Target, a YugN-like family protein from Bacillales: MKIENTGLEGVEIEFQAIEDIMEGAGFHYVYDYERVTFDYKIVIQGDIYYLRVQAHAVEGEVPSPHGIVKITNVLLGKHYYPHGVEYDEEFSKQITDKCNKKLESVKDSILSEAK

Starting minibinder, 84 residues: LEALRQRIRNLERRIRRLAQEIQKQQQEMAEAAQERQQRGQQSQQQQREDQQEQRNDQARLMGLQIRYAQARAALRIARRLLAA

This is the structural model for those sequences.
Amino acid sequence: MKIENTGLEGVEIEFQAIEDIMEGAGFHYVYDYERVTFDYKIVIQGDIYYLRVQAHAVEGEVPSPHGIVKITNVLLGKHYYPHGVEYDEEFSKQITDKCNKKLESVKDSILSEAK
Amino acid sequence: LEALRQRIRNLERRIRRLAQEIQKQQQEMAEAAQERQQRGQQSQQQQREDQQEQRNDQARLMGLQIRYAQARAALRIARRLLAA
């Protein structure tokens, strides 16, 4: 599912700052050209979920520490081996509450470092 | 010489950020421990998942502390170079 109205969408931030914040909070990232995806893995009763925060470079390059990225989407998906992450299903209150708590934990730090 | 001053400002900003993230991680770990204690009786699967989460939290805190220590070491070197 797409998580709407997080307050993160459109925020521009130095890559070193979002890297420190997101990895410190337990996210891991991959980058591809000018895009970066931060994934937080959640395991509940053997099921694997990902909270995803997507961004793209608007100044400089990823992963250059002084490059600027803009946050675009926040997604919640369930991992299905070997196909990958799927977003079109109902998610329990338990998982959506964990996602919202994790997002709130990074939001203040991200906004304080925002351009 | 101006490049060195800019590096010092960037390191100082990063050190402040990392200190805030360390404090936040410690608070979140304390809250998670309280939630686990309040759940009471747990299944073996829930116990294994809680233990893994706790190990992941400790690794995150250690990673932040390493980044902090490295940034502080780099700042000491940059300040010594500026003073020379």

The site lies mainly on two helical stretches of the target. One carries acidic D20 and E23 alongside A17, I21 and G24, and the other runs from K98 to E113. A target loop adds Q45 and G46. The binder's first helix meets both stretches, while its second reaches the loop and the region from D20 to G26. All structures here, and all gains, losses and ties, are computed rather than measured.

## Variant 1: R17H

Binder R17, in the first helix, rests against target A17, I21 and E113 and forms salt bridges with D20 and E113. What does histidine do here?

Result: The variant ranks far lower and has no reliable pose. Histidine is shorter and mostly neutral, so it probably cannot span these acids.

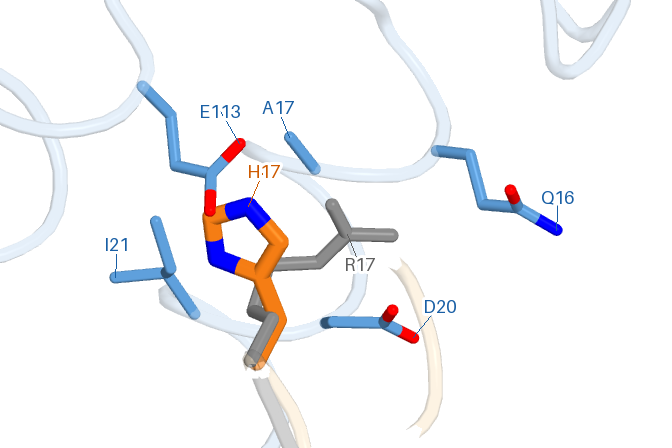
R17H overlaid on the earlier pose near target A17, D20, I21 and E113, with the old side chain gray, the new one orange and target residues blue. These views use one predicted model apiece and draw its polar contacts as dashes; the description keeps to bonds found in a majority of the models.

## Variant 2: L18H

Next along the helix, binder L18 lies against target D20. How does L18H fare?

Result: Predicted binding is much weaker, and the binder's placement becomes uncertain. A polar ring may fit this spot less well than leucine's nonpolar branches.

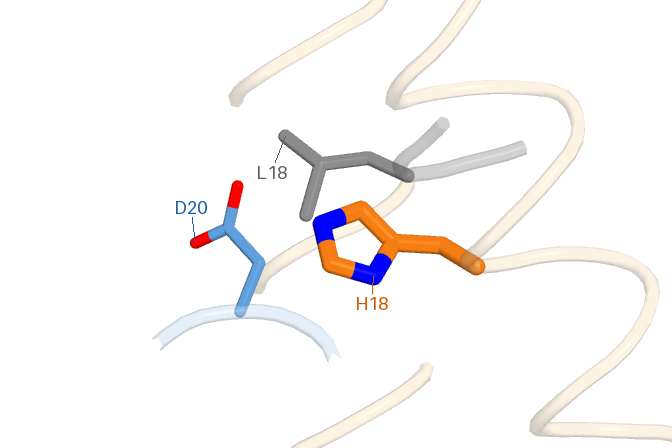
L18H beside target D20.

## Variant 3: K24S

Binder K24, in the first helix, leans on target S105 and hydrogen-bonds to its backbone and to S109. What follows from K24S?

Result: The edit is predicted to be very harmful, leaving no clear binding arrangement. Serine can hydrogen-bond, but is probably too short to reach the same partners.

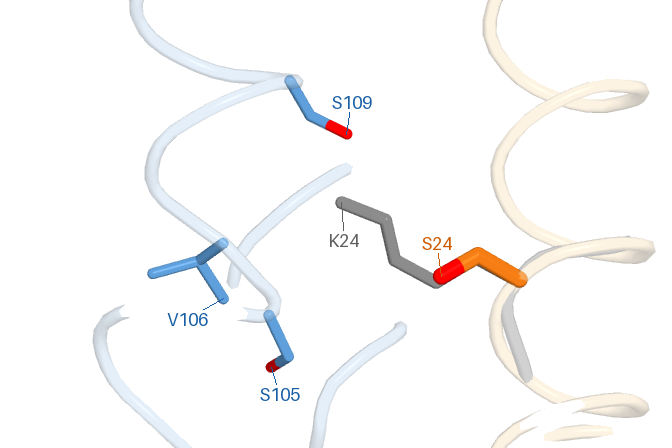
K24S overlaid on the earlier pose near target S105, V106 and S109.

## Variant 4: R67V

From the second helix, binder R67 forms salt bridges with target D20 and E23. How does valine compare?

Result: It ranks far lower, and the binder cannot be placed with confidence. The likely cause is the loss of a positive charge facing this acidic patch.

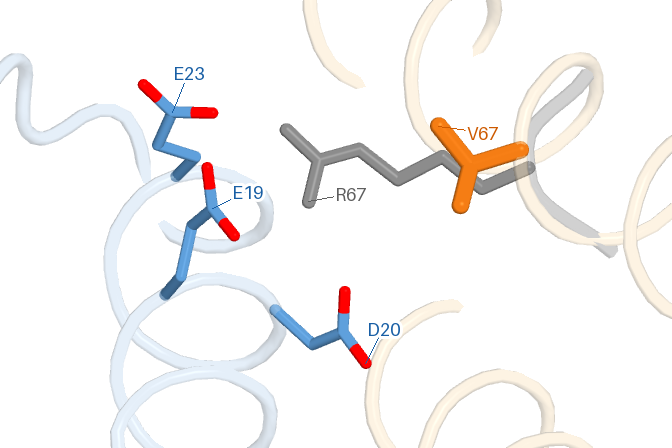
R67V overlaid on the earlier pose near target E19, D20 and E23.

## Variant 5: R14M

Binder R14, in the first helix, contacts target Q16 and pairs with the charge of D20. What is the effect of R14M?

Result: The modelled interface deteriorates sharply, with no dependable pose. Methionine is long and flexible but neutral, suggesting that the charge matters here.

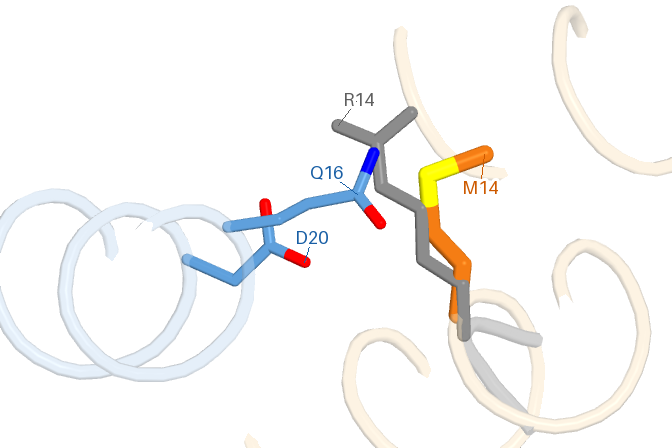
R14M overlaid on the earlier pose near target Q16 and D20.

## Variant 6: E35W

Binder E35, late in the first helix, has no consistent target partner in the starting design. What happens with tryptophan?

Result: The variant is predicted to bind much more weakly, and its position is unresolved. The contacts do not explain this drop.

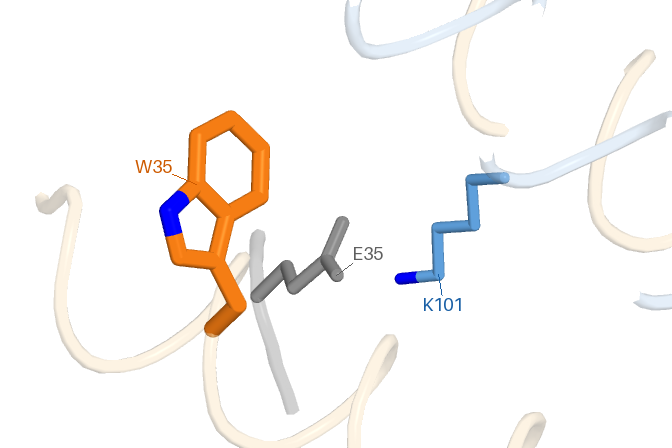
E35W beside target K101.

## Variant 7: K24L

K24L puts a nonpolar side chain where the binder's lysine hydrogen-bonds to target S105 and S109. How does it rank?

Result: Far lower, with no trustworthy pose. Leucine's side chain cannot make these bonds, on which the starting design may depend.

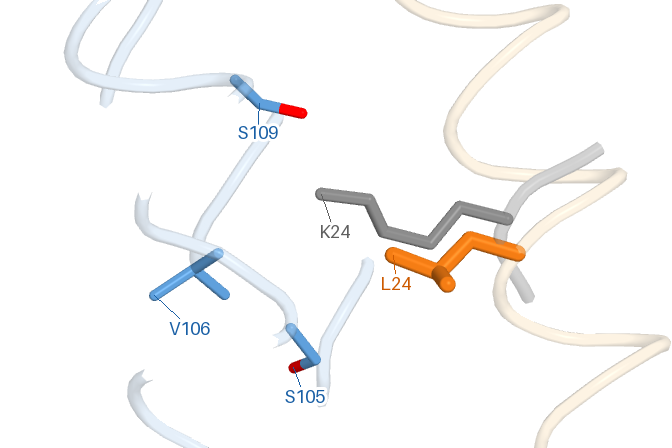
K24L near target S105, V106 and S109.

## Variant 8: Q25D

Binder Q25, in the first helix, only grazes target G24. What does Q25D do?

Result: Predicted binding is far weaker, and no clear pose emerges. So faint a contact explains little, though aspartate suits helices poorly and might be repelled by the target's acids.

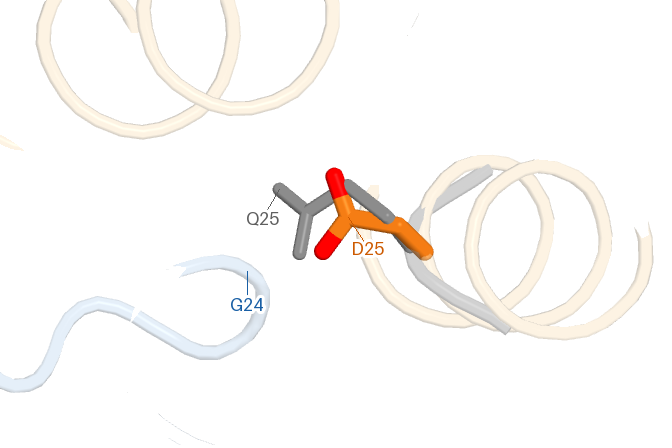
Q25D overlaid on the earlier pose near target G24.

## Variant 9: R60V

Binder R60, in the second helix, sits against target G26 without a salt bridge. How does valine fare here?

Result: The modelled interface improves greatly, and R60V is carried forward in the best design so far. V60 touches target G24 as well as G26, and binder E49 gains packing against target Q45. Glycines leave the backbone exposed, and a compact nonpolar side chain probably fits that surface well.

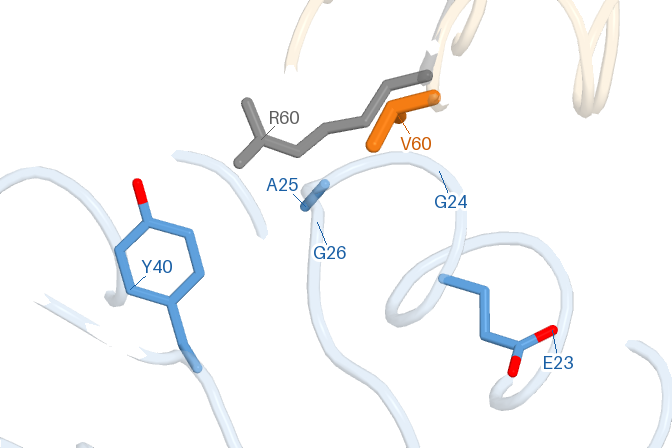
R60V near target E23, G24, A25, G26 and Y40.

## Variant 10: E21D

Binder E21, in the first helix, lies against target I21 and hydrogen-bonds to S109. What comes of E21D, one carbon shorter with the same charge?

Result: It ranks far below the best design so far. D21 only brushes target S109, and binder R14, R17 and L18 lose their packing against target Q16, A17 and D20, respectively. Reach and nonpolar surface seem to matter more than keeping the charge.

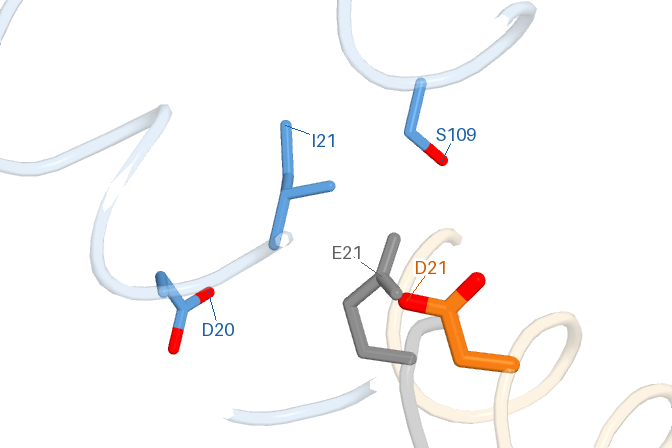
E21D near target D20, I21 and S109.

## Variant 11: Q45I

Binder Q45, in the second helix, meets the target's own Q45. What is the effect of Q45I in the binder?

Result: The edit is predicted to be very harmful, and the placement becomes unreliable. A branched hydrocarbon may be a poor partner for this polar loop residue.

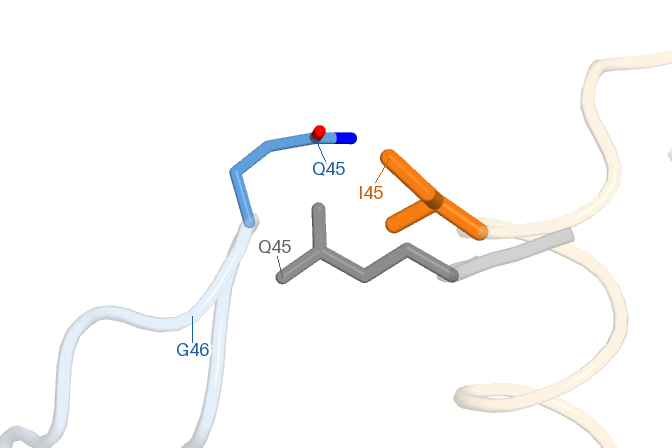
Binder Q45I beside target Q45 and G46.

## Variant 12: R14Y and S43N

Binder R14 touches target Q16 and pairs with D20, while S43, in a binder loop, skims target Q45. How do tyrosine and asparagine compare?

Result: Together they rank far lower, with no settled pose. Losing the D20 salt bridge would fit R14M, but the effect of S43N cannot be separated out.

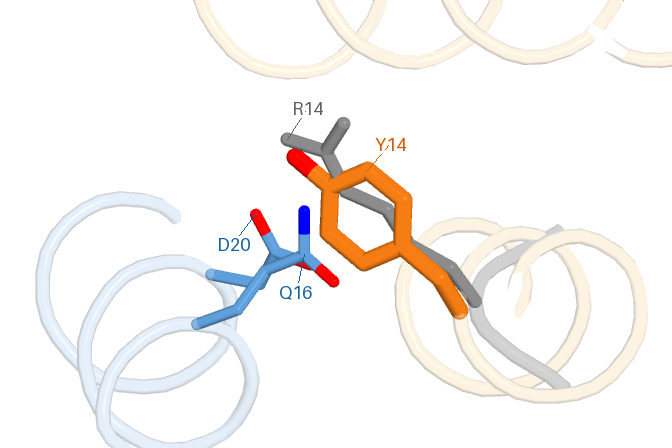
R14Y overlaid on the earlier pose near target Q16 and D20.

## Variant 13: E53I

In the best design so far, E53 in the binder's second helix forms a salt bridge with target K98. What does E53I do?

Result: Predicted binding is much weaker. I53 finds no lasting partner and the binder shifts. Binder K24 loses its packing against target S105, binder E28 its salt bridge to target K102, and binder Q46 its hydrogen bond to target Q45. The K98 pairing probably helps hold the binder in position.

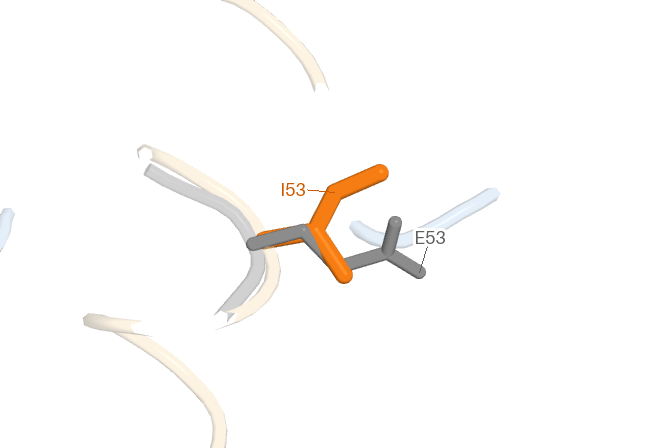
E53I, with the earlier binder overlaid on the variant's pose.

## Variant 14: V60Q

Binder V60 rests on target G24 and G26. How does glutamine compare?

Result: The modelled interface deteriorates severely, leaving the pose in doubt. Glutamine, like arginine, is longer and more polar than valine, which suggests that this patch prefers a small nonpolar partner.

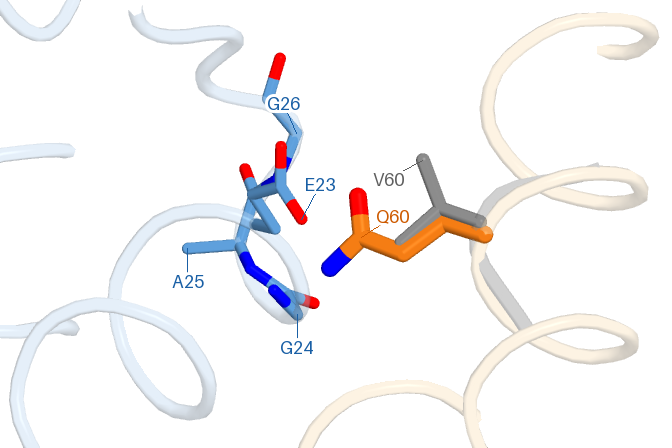
V60Q overlaid on the earlier pose near target E23, G24, A25 and G26.

## Variant 15: R13D and K24R

Binder R13, in the first helix, now pairs with target E113, while binder K24 hydrogen-bonds to target S105 and S109. What happens when R13D reverses one charge and K24R keeps the other?

Result: The variant ranks far lower and cannot be reliably placed. Aspartate may repel target E113, or arginine may fit poorly between the serines; either edit could be responsible.

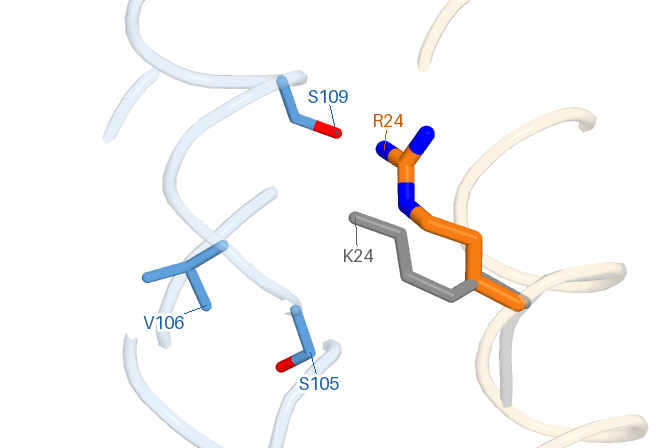
K24R overlaid on the earlier pose near target S105, V106 and S109.

## Variant 16: Q46N and E49T

In the second helix, binder Q46 hydrogen-bonds to target Q45. Binder E49 contacts target V43 and Q45 and hydrogen-bonds to the backbone of Q45 and G46. What follows from shortening both side chains?

Result: The variant is predicted to bind far more weakly. Neither new residue holds a target contact. Binder E28 also loses its salt bridge to target K102, and binder Q45 and V60 lose their packing against target Q45 and G26, respectively. The shorter side chains probably cannot reach the loop, though each edit's share is unknown.

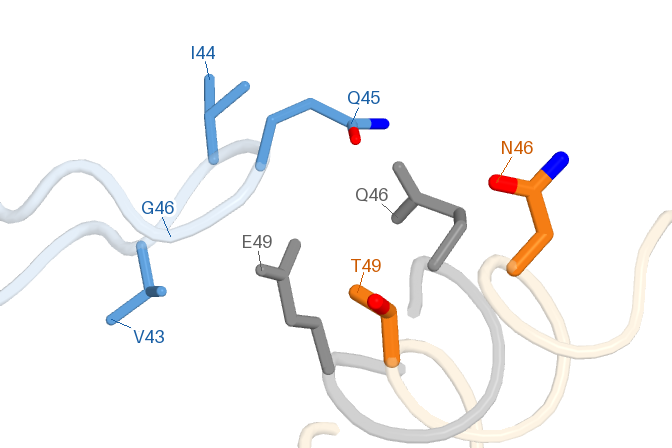
Q46N and E49T near target V43, I44, Q45 and G46.

## Variant 17: R13M and Q25F

Binder R13 pairs with target E113, and binder Q25 lightly touches target G24. How do nonpolar replacements at both positions fare?

Result: The pair is predicted to be very harmful, with no convincing pose. The missing charge or crowding by the phenylalanine ring could account for it, but neither edit is tested alone.

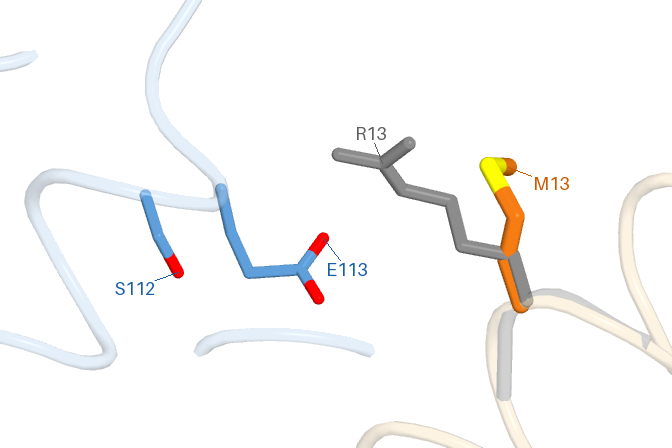
R13M overlaid on the earlier pose near target S112 and E113.

## Variant 18: E21L and R67K

Binder E21 touches target I21 and hydrogen-bonds to S109, while binder R67 pairs with target D20 and E23. What do leucine and lysine do?

Result: Predicted binding is stronger, and both edits join R60V in the best design so far. L21 nestles against target D20 and I21 without the S109 bond, and K67 keeps the salt bridges, although binder E28 loses its own to target K102. Leucine plausibly suits nonpolar I21 while lysine preserves the charge, but neither can be credited alone.

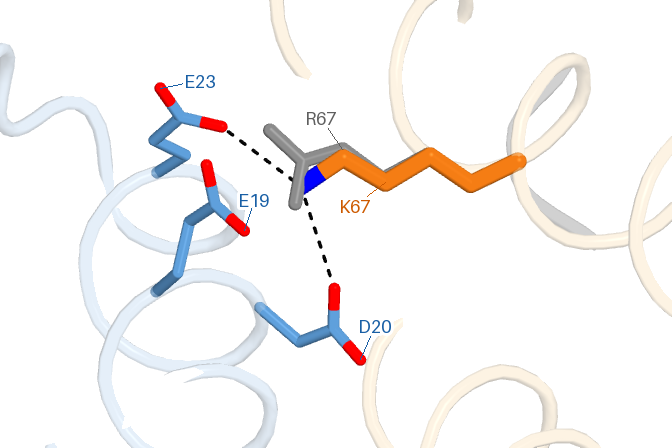
R67K near target E19, D20 and E23.

## Variant 19: K24Y and E35Y

Binder K24 still hydrogen-bonds to target S105 and S109, and binder E35 now forms a salt bridge with target K101. What is the effect of tyrosine at both positions?

Result: The pair is predicted to be harmless, ranking about the same, and is not carried forward. Y24 only grazes target S109, Y35 has no regular partner, and binder E28 loses its hydrogen bond to target S105. The contacts do not explain the tie; perhaps this design depends less on these positions than the starting one does.

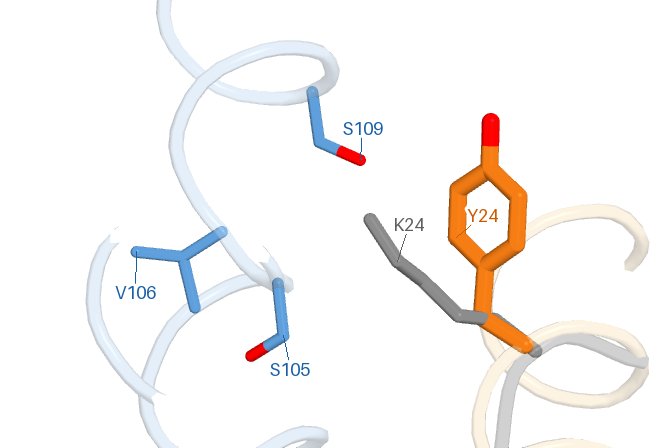
K24Y near target S105, V106 and S109.

## What this target wants

The best design overall is variant 18, which carries E21L, R60V and R67K. It ranks far higher than the start, and its interface is predicted with confidence.

Its sequence: LEALRQRIRNLERRIRRLAQLIQKQQQEMAEAAQERQQRGQQSQQQQREDQQEQRNDQAVLMGLQIKYAQARAALRIARRLLAA

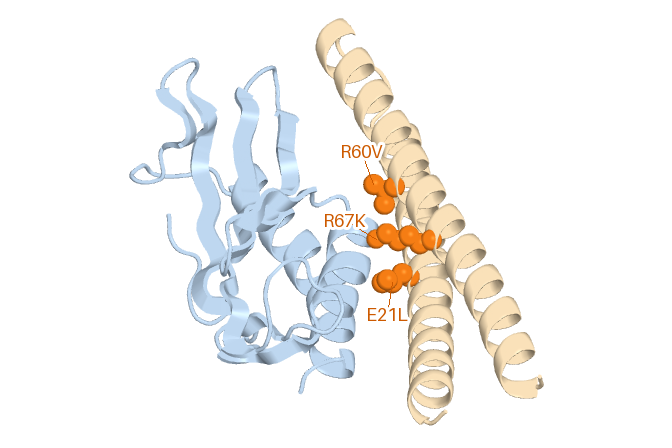
The whole final complex, with the target pale blue, the binder pale orange and the side chains changed by E21L, R60V and R67K as orange spheres.

The predictions favor long, positive side chains facing target D20, E23 and E113: arginine at binder positions 14 and 17, and lysine or arginine at 67. Beside them they favor nonpolar packing, with leucine at 18 and compact valine at 60, over target G24. Leucine at 21, against target I21, is favored too, though tested only together with R67K.

Elsewhere, the predictions favor polar side chains with enough reach: binder Q45, Q46 and E49 at the target's Q45 loop, and binder E53 opposite target K98. Binder K24 suits target S105 and S109, although tyrosine is tolerated alongside E35Y in the best design.

The predictions argue against removing the charges at binder positions 14, 17, 53 and 67, shortening the side chains at 21 and 24 or at 46 and 49 together, and placing a long polar residue at 60. Even positions with little apparent contact call for care, as Q25D and E35W show.